# Side-chain swaps in a minibinder against a DUF3781 protein

The target was a DUF3781 domain-containing protein from the Terrabacteria group, possibly a single domain of it.

Target sequence: MKKLIENLDKLHTTELGKIRILRNLEIENTDVVGYCKTIIKDPLSTITEKGKNFYISKADITLTVNKHSYTIITAHKKK

Starting binder sequence: MNAETKKALKLLAEMIDEFEYFFDSDEKEEKYKKEGKEVYEKVKKGELSPKEGIEKLLEIMEEGQEANIKEAEESEEEEQ

This is the structural model for those sequences.
Amino acid sequence: MKKLIENLDKLHTTELGKIRILRNLEIENTDVVGYCKTIIKDPLSTITEKGKNFYISKADITLTVNKHSYTIITAHKKK
Amino acid sequence: MNAETKKALKLLAEMIDEFEYFFDSDEKEEKYKKEGKEVYEKVKKGELSPKEGIEKLLEIMEEGQEANIKEAEESEEEEQ
Repeated sequence: MKKLIENLDKLHTTELGKIRILRNLEIENTDVVGYCKTIIKDPLSTITEKGKNFYISKADITLTVNKHSYTIITAHKKK
Repeated sequence: MNAETKKALKLLAEMIDEFEYFFDSDEKEEKYKKEGKEVYEKVKKGELSPKEGIEKLLEIMEEGQEANIKEAEESEEEEQ
């Protein structure tokens, strides 16, 4: 939790990550990294560290962020 | 092979290479790499269009993401 929040200025994604996030969350024409930062900063979010990744859950959305590079790998929206 | 298909195959290969970061166990990585390689070969043979191949691989990654999240939730419960 603390590590991820202290390193949000390192948060980034790849071209593939952006495509996955936009498609999976059904959002358009947006600052993907900024949007993800708002979720991570939200006090209602739950941050779990497992294996290679942080998993950040808020409501029906979960973000996957690599804990070593701070790369946003993907996002998931619960159906 | 046309340029669209070559671009799609390169993108598919890059996505499959990400699987070691995407999946957090060797078992899941191996399973989904096999599925991803099958999609790659179908696109190469023309059995799937470039768009269909990319969409199918995204579906595979979504399925694996659900498994990752479930396991992370179970680990959190076990710790406290």

All structures and binding effects here are computed estimates, which only experiments could confirm.

## 1. Binder positions 23 and 55

Phe23→Leu/Glu55→Arg was predicted to bind worse than the starting design, which remained the current lead. Binder Phe23, in the loop after helix 1, had only grazed target Lys52, and Glu55 in helix 3 had no consistent partner. The variant could not be placed reliably on the target, leaving the decline unexplained.

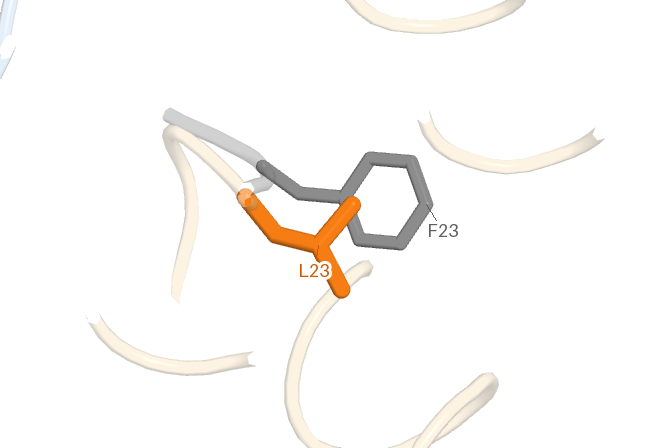
Phe23→Leu, with the old side chain gray and the new one orange; target residues, blue in other close-ups, are too distant to appear. Each close-up shows one of several predicted models, with close polar atoms joined by dashes; the text goes by what most predictions agree on, which may be fewer bonds.

## 2. Binder positions 72 and 76

Ala72→Val/Glu76→Lys, both in helix 3, left predicted affinity about level and was not adopted. The larger valine kept alanine's contacts with target Lys50 and Tyr55 and also reached Thr48. Lysine gave up the glutamate's hydrogen bond to target Thr48 and only brushed that area.

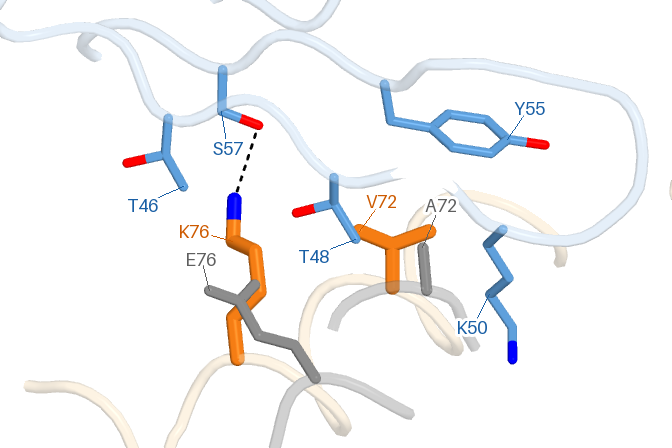
Ala72→Val/Glu76→Lys with target Thr46, Thr48, Lys50, Tyr55 and Ser57.

## 3. Binder position 22

Phe22→Leu, in helix 1, was about equal by the score, so the lead stood. Phenylalanine had rested against target Ile73 and Thr74, whereas leucine made a backbone hydrogen bond to target Asn53. The aromatic ring appeared dispensable.

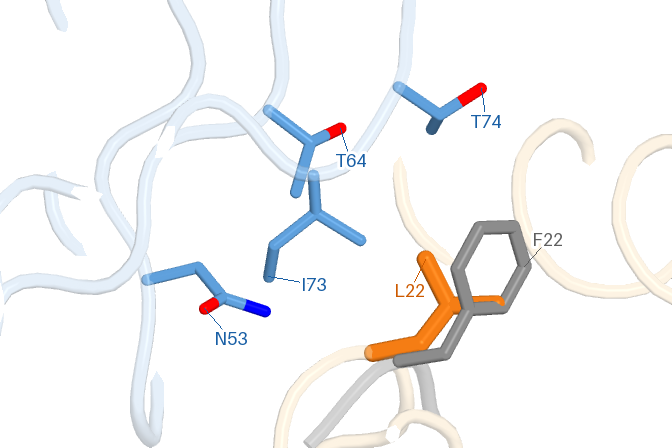
Phe22→Leu with target Asn53, Thr64, Ile73 and Thr74.

## 4. Binder positions 20, 22 and 24

Predicted affinity rose with Glu20→Lys/Phe22→Glu/Asp24→Glu, which became the current lead. Binder Lys20 kept the backbone hydrogen bond to target Lys52. Glu22 traded hydrophobic packing for a salt bridge with target Arg20, while binder Glu18 lost its own bridge to that arginine.

In the binder's loop, the longer Glu24 exchanged a hydrogen bond to target Tyr55 for one to the Lys52 backbone and lay against Gly51. Binder Leu58 also met target Arg23. Acids plausibly suited this basic surface, but no swap could be credited alone.

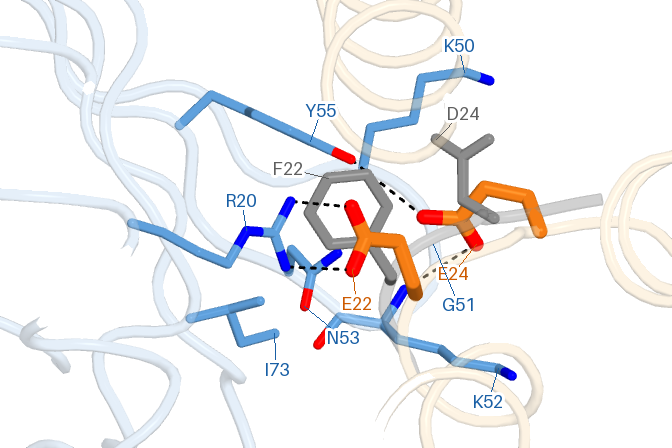
Phe22→Glu/Asp24→Glu with target Arg20, Gly51, Lys52, Tyr55 and Ile73.

## 5. Binder position 72

Ala72→Val alone was expected neither to help nor to hurt, and was set aside. Valine again added target Thr48 to its contacts with Lys50 and Tyr55, but binder Ser75 stopped touching target Lys50. The site seemed to accept extra bulk without rewarding it.

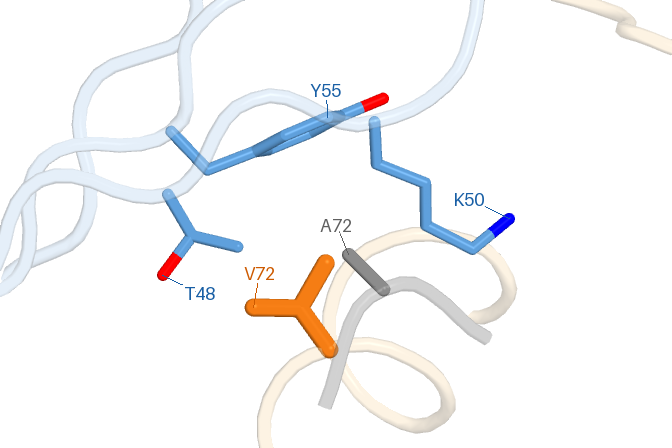
Ala72→Val with target Thr48, Lys50 and Tyr55.

## 6. Binder positions 62, 68 and 71

Glu62→Tyr/Asn68→Phe/Glu71→Trp was far inferior by the score and was dropped. In helix 3, Glu62 had hydrogen-bonded to target Asn24, Asn68 had leaned on Tyr55, and Glu71 had skimmed Lys50. No dependable bound arrangement emerged, so crowding by the rings and loss of negative charge remained only possible causes.

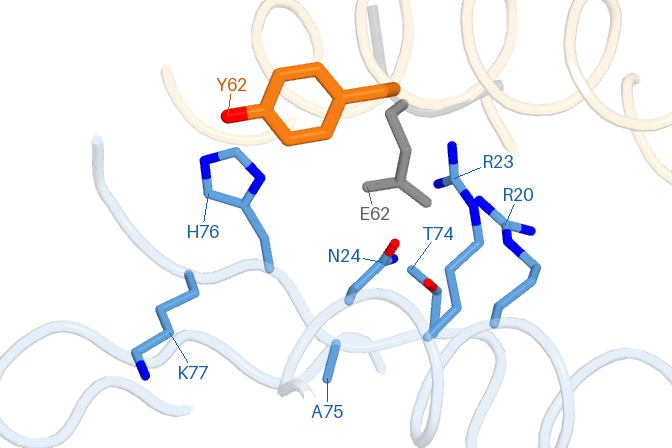
Glu62→Tyr, overlaid on the earlier design's pose, with target Arg20, Arg23, Asn24 and His76.

## 7. Binder positions 59 and 62

Glu59→Asp/Glu62→Asp was predicted to bind better and took over as the current lead. Both helix 3 acids became shorter while keeping their charge. Asp59 formed a salt bridge with target Arg23, which glutamate had hardly reached, and position 62 moved its hydrogen bond from target Asn24 to His76.

Binder Glu55 gained a backbone hydrogen bond to target Arg23, binder Leu58 reached target Ile19, and binder Glu24 settled against target Lys52. The shorter acids may have let the helix sit more snugly.

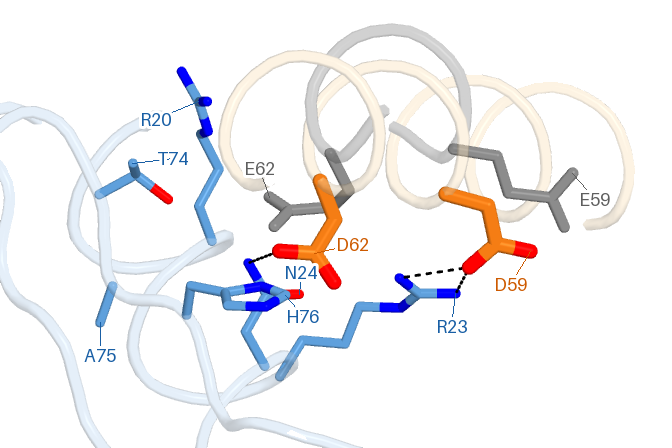
Glu59→Asp/Glu62→Asp with target Arg20, Arg23, Asn24 and His76.

## 8. Binder positions 24, 55 and 58

Predicted affinity fell sharply with Glu24→Gln/Glu55→Arg/Leu58→Phe, and the lead was kept. Neutral Gln24 lost the hydrogen bond to the target's Lys52 backbone. Arg55 lost the salt bridge and backbone hydrogen bond to target Arg23, probably in part because like charges repel. Phe58 preserved leucine's contacts with target Ile19 and Arg23, making the removed acids the likelier cause.

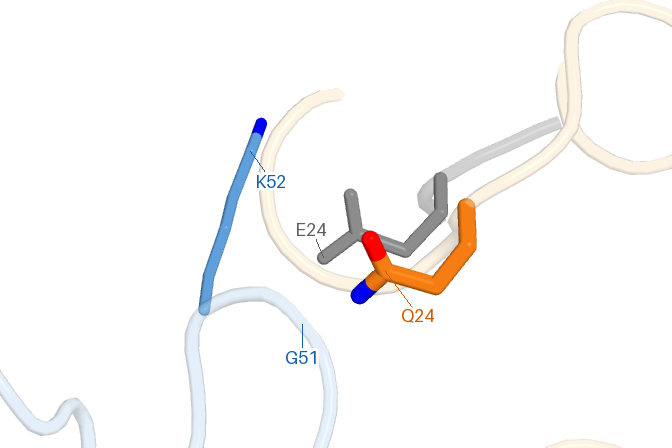
Glu24→Gln with target Gly51 and Lys52.

## 9. Binder positions 21, 69 and 76

Tyr21→Thr/Ile69→Phe/Glu76→Ala was expected to hurt considerably and was discarded. Thr21 in helix 1 lost tyrosine's backbone hydrogen bond to target Lys52, and Ala76 could not hydrogen-bond to target Thr48 as glutamate had. Phe69 stayed on target Tyr55 and Thr62 but left His76 for Ser57 and Lys78. Binder Asp62 also lost target His76, pairing with Arg23 instead, which suggested that helix 3 had shifted.

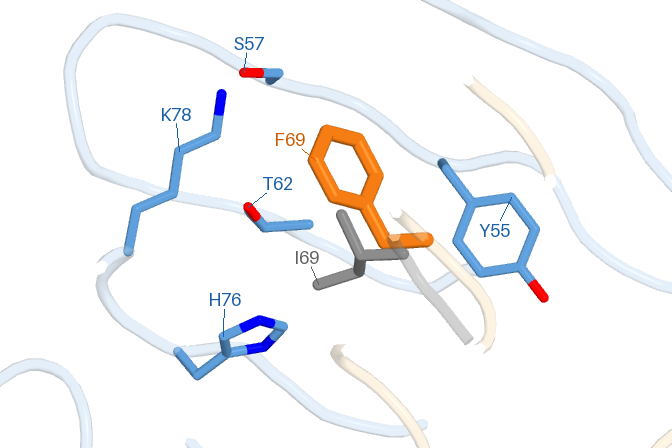
Ile69→Phe with target Tyr55, Ser57, Thr62, His76 and Lys78.

## 10. Binder positions 18, 24 and 75

Glu18→Leu/Glu24→Asn/Ser75→Lys was predicted to bind much worse and was not retained. Although hydrophobic, Leu18 in helix 1 made less contact with target Leu16 than glutamate had. Asn24 hydrogen-bonded to target Tyr55 but released Gly51 and Lys52. Lys75 in helix 3 lost serine's hydrogen bond to target Lys50 and set a like charge beside it. New salt bridges from binder Asp62 to target Arg20 and Arg23 evidently did not compensate.

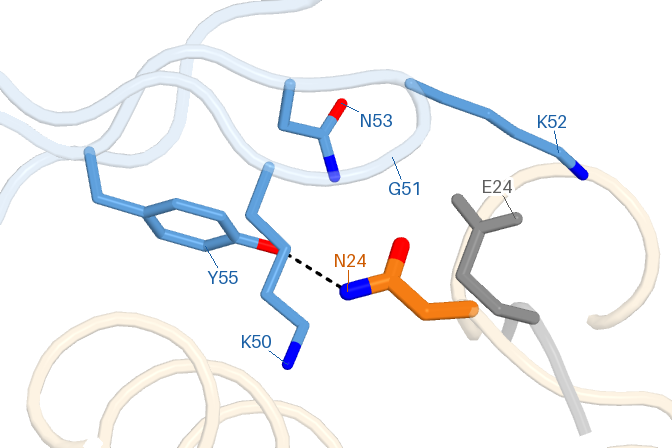
Glu24→Asn with target Lys50, Gly51, Lys52, Asn53 and Tyr55.

## 11. Binder positions 24, 55 and 59

With Glu24→Lys/Glu55→Gln/Asp59→Leu, predicted affinity dropped steeply, leaving the lead unchanged. Lys24 disengaged from the target's Gly51–Lys52 loop, and neither Gln55 nor Leu59 could keep a salt bridge to target Arg23. Stripping negative charge from opposite both basic sites was a plausible explanation.

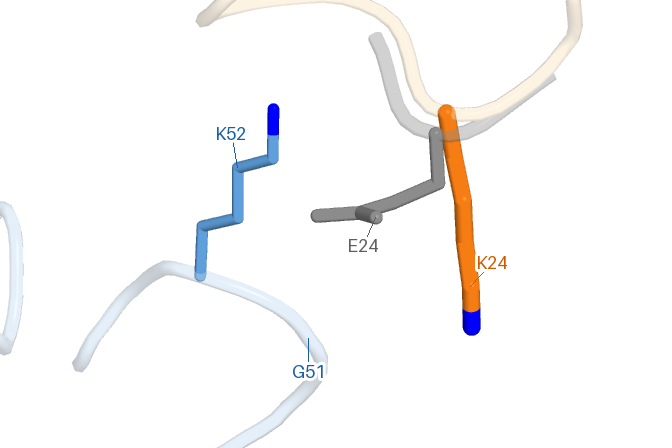
Glu24→Lys with target Gly51 and Lys52.

## 12. Binder positions 26, 65 and 72

Asp26→Glu/Gln65→Thr/Ala72→Val was superior by the score and became the current lead. In helix 3, the compact Thr65 replaced glutamine's hydrogen bond to target Thr64 with one to Arg20, stayed against Thr74 and added His76. Binder residues 20 to 22 gained backbone hydrogen bonds to target Lys52 and Asn53, although binder Asn68 and Ile69 left target Tyr55.

Position 26, in helix 2, had no lasting target contact in either form. Val72 kept alanine's partners and had been neutral earlier. Thr65 was therefore the likeliest contributor, though it was not tested alone.

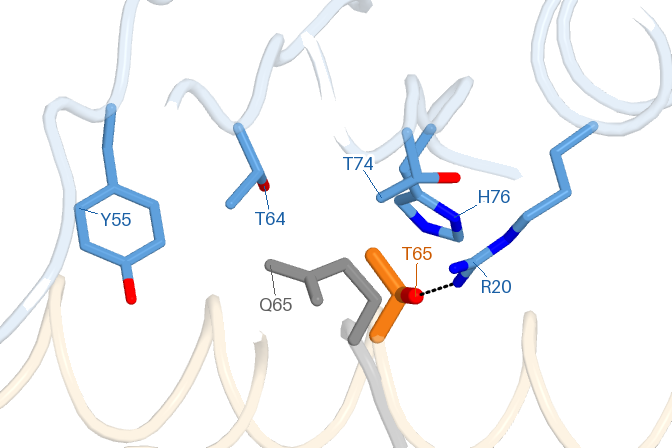
Gln65→Thr with target Arg20, Thr64, Thr74 and His76.

## 13. Binder positions 58 and 59

Leu58→Ile/Asp59→Ser was markedly inferior by the score and was rejected. Isoleucine, which branches nearer the backbone, still touched target Arg23 but no longer reached Ile19. Uncharged Ser59 lost the salt bridge to target Arg23. These losses apparently outweighed new bridges from binder Asp62 and Glu71 to target Arg20 and Lys50, respectively.

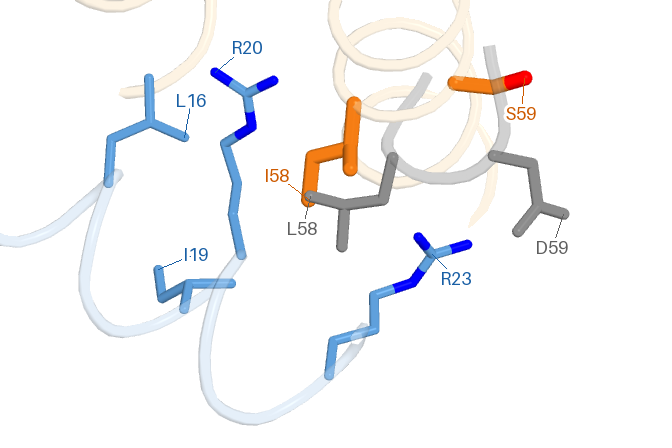
Leu58→Ile/Asp59→Ser with target Leu16, Ile19, Arg20 and Arg23.

## 14. Binder position 23

Phe23→Met raised predicted affinity and was carried forward as the current lead. Either residue made a backbone hydrogen bond to target Lys52. Nearby, binder Glu22 gained contact with target Ile73, while binder Tyr21 lost its backbone bond to target Asn53. The benefit belonged to this swap, but direct contacts did not explain it; flexible methionine may have helped the loop settle.

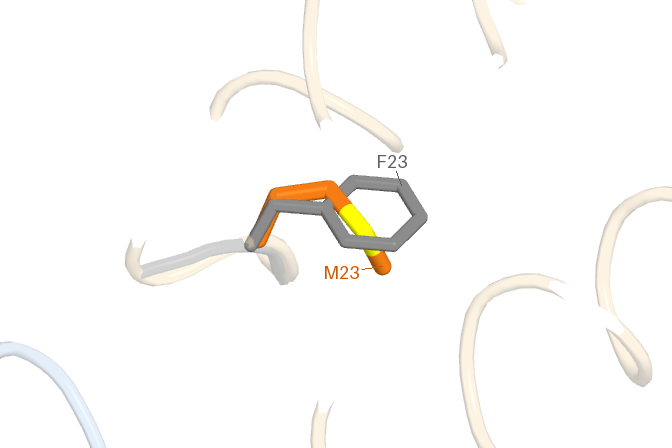
Phe23→Met, with no target residue near enough to be drawn.

## 15. Binder positions 24 and 69

Glu24→Ile/Ile69→Tyr was predicted to bind far worse, so the lead held. Glutamate had hydrogen-bonded to target Asn53, Tyr55 and the Lys52 backbone, whereas nonpolar isoleucine merely rested on Lys50. Neighboring binder residues 22 and 23 lost their backbone bonds too. Tyr69 kept target Thr62 but, like phenylalanine before it, lost His76, hinting that a ring fitted poorly there.

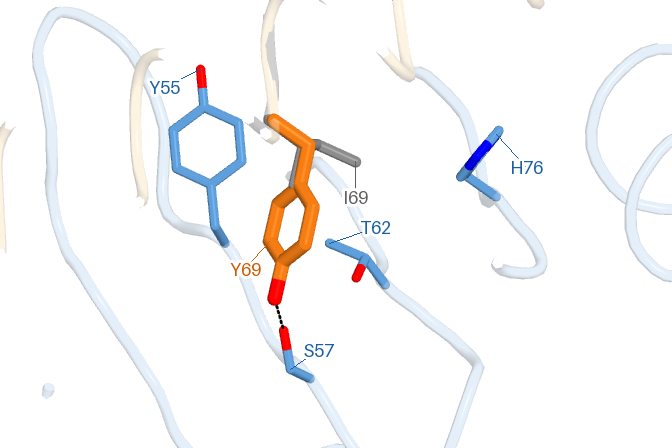
Ile69→Tyr with target Tyr55, Ser57, Thr62 and His76.

## 16. Binder positions 18, 23 and 66

A large fall in predicted affinity followed Glu18→Lys/Met23→Leu/Glu66→Phe, which was not kept. Lys18 held target Leu16 but lost Ile73. Leu23 preserved the backbone bond to target Lys52, and Phe66 in helix 3 still lay against target His76. Binder Glu55 lost its salt bridge to target Arg23. The local changes were modest, so the more positive overall charge may have mattered.

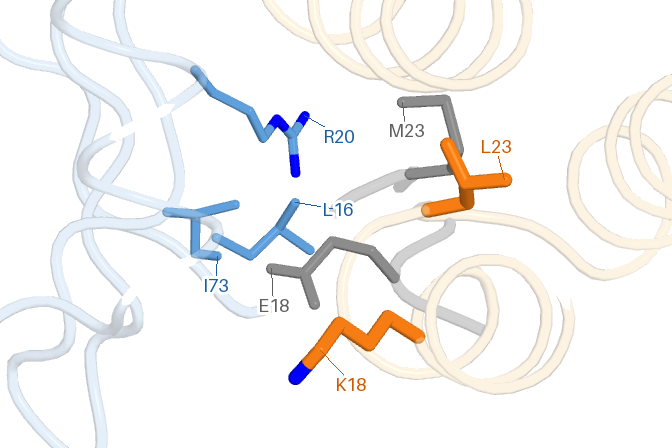
Glu18→Lys/Met23→Leu with target Leu16, Arg20 and Ile73.

## 17. Binder positions 18, 61 and 65

Glu18→Tyr/Met61→Tyr/Thr65→Gln was expected to hurt substantially and did not replace the lead. Tyr18 only skimmed target Leu16 and Ile73, while Tyr61 in helix 3 added target Leu16 to methionine's contact with Arg20. Restoring Gln65 moved its hydrogen bond from target Arg20 back to Thr64. Binder Glu22 lost target Asn53 and Ile73, possibly because the larger side chains displaced it.

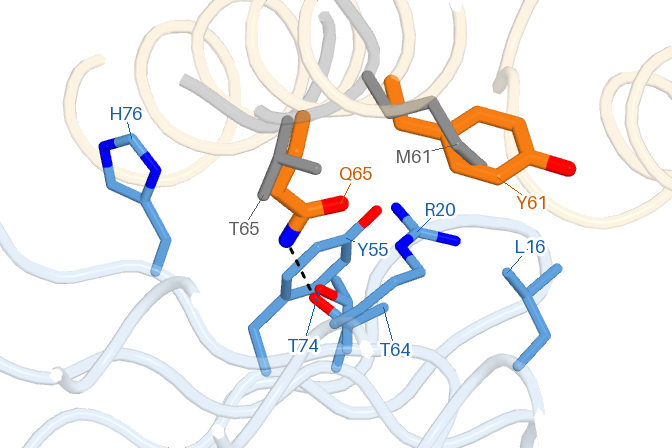
Met61→Tyr/Thr65→Gln with target Leu16, Arg20, Thr64, Thr74 and His76.

## 18. Binder positions 23, 75 and 79

Met23→Arg/Ser75→Gly/Glu79→Thr was much inferior by the score and was abandoned. Arg23 of the binder lost the backbone bond to target Lys52, perhaps through charge repulsion. At the end of helix 3, Gly75 and Thr79 gave up a hydrogen bond and a salt bridge, respectively, to target Lys50. Glycine also tends to destabilize helices.

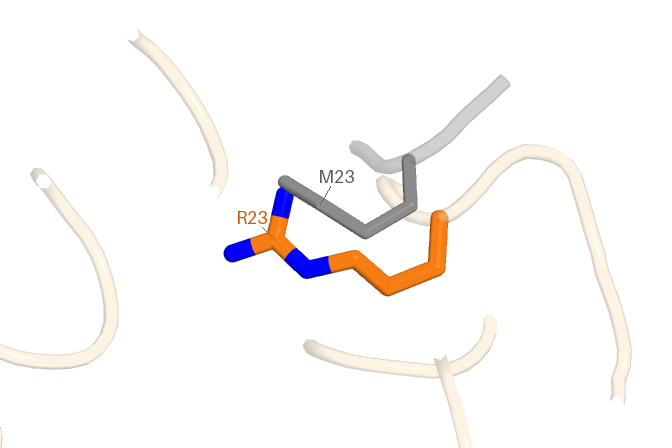
Met23→Arg, with no target residue within drawing range.

## The final design

Variant 14 was the best overall and was predicted to bind far better than the start, with a confidently modelled interface. It carried Glu20→Lys/Phe22→Glu/Phe23→Met/Asp24→Glu/Asp26→Glu/Glu59→Asp/Glu62→Asp/Gln65→Thr/Ala72→Val.

Final binder sequence: MNAETKKALKLLAEMIDEFKYEMESEEKEEKYKKEGKEVYEKVKKGELSPKEGIEKLLDIMDEGTEANIKEVEESEEEEQ

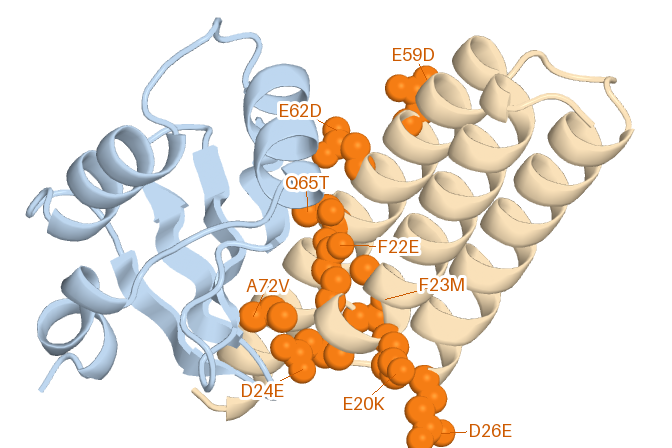
The final complex, with the target pale blue, the binder pale orange and side chains changed from the start as orange spheres.

## What the target wants from a binder

The predictions favored acids facing the target's basic residues: binder Glu22 opposite Arg20, Glu55 and Asp59 opposite Arg23, and Glu79 opposite Lys50. They also favored binder Glu24, which hydrogen-bonded to target Lys52, Asn53 and Tyr55, with methionine preceding it.

Along helix 3, compact polar residues were preferred, with binder Asp62 bonding to target Asn24 and His76, Thr65 to target Arg20, and Ser75 to target Lys50. Aliphatic side chains supplied packing: binder Leu58 against target Ile19 and Arg23, and Ile69 against target Thr62 and His76. Alanine and valine served about equally at binder position 72.

The predictions disfavored variants that removed the acids at binder positions 18, 24, 55 or 59, added aromatic rings to the contact face of helix 3, or placed positive charge at 23, 24, 55 or 75. Most of these swaps were made in combination, so the overall pattern was better supported than any single prohibition.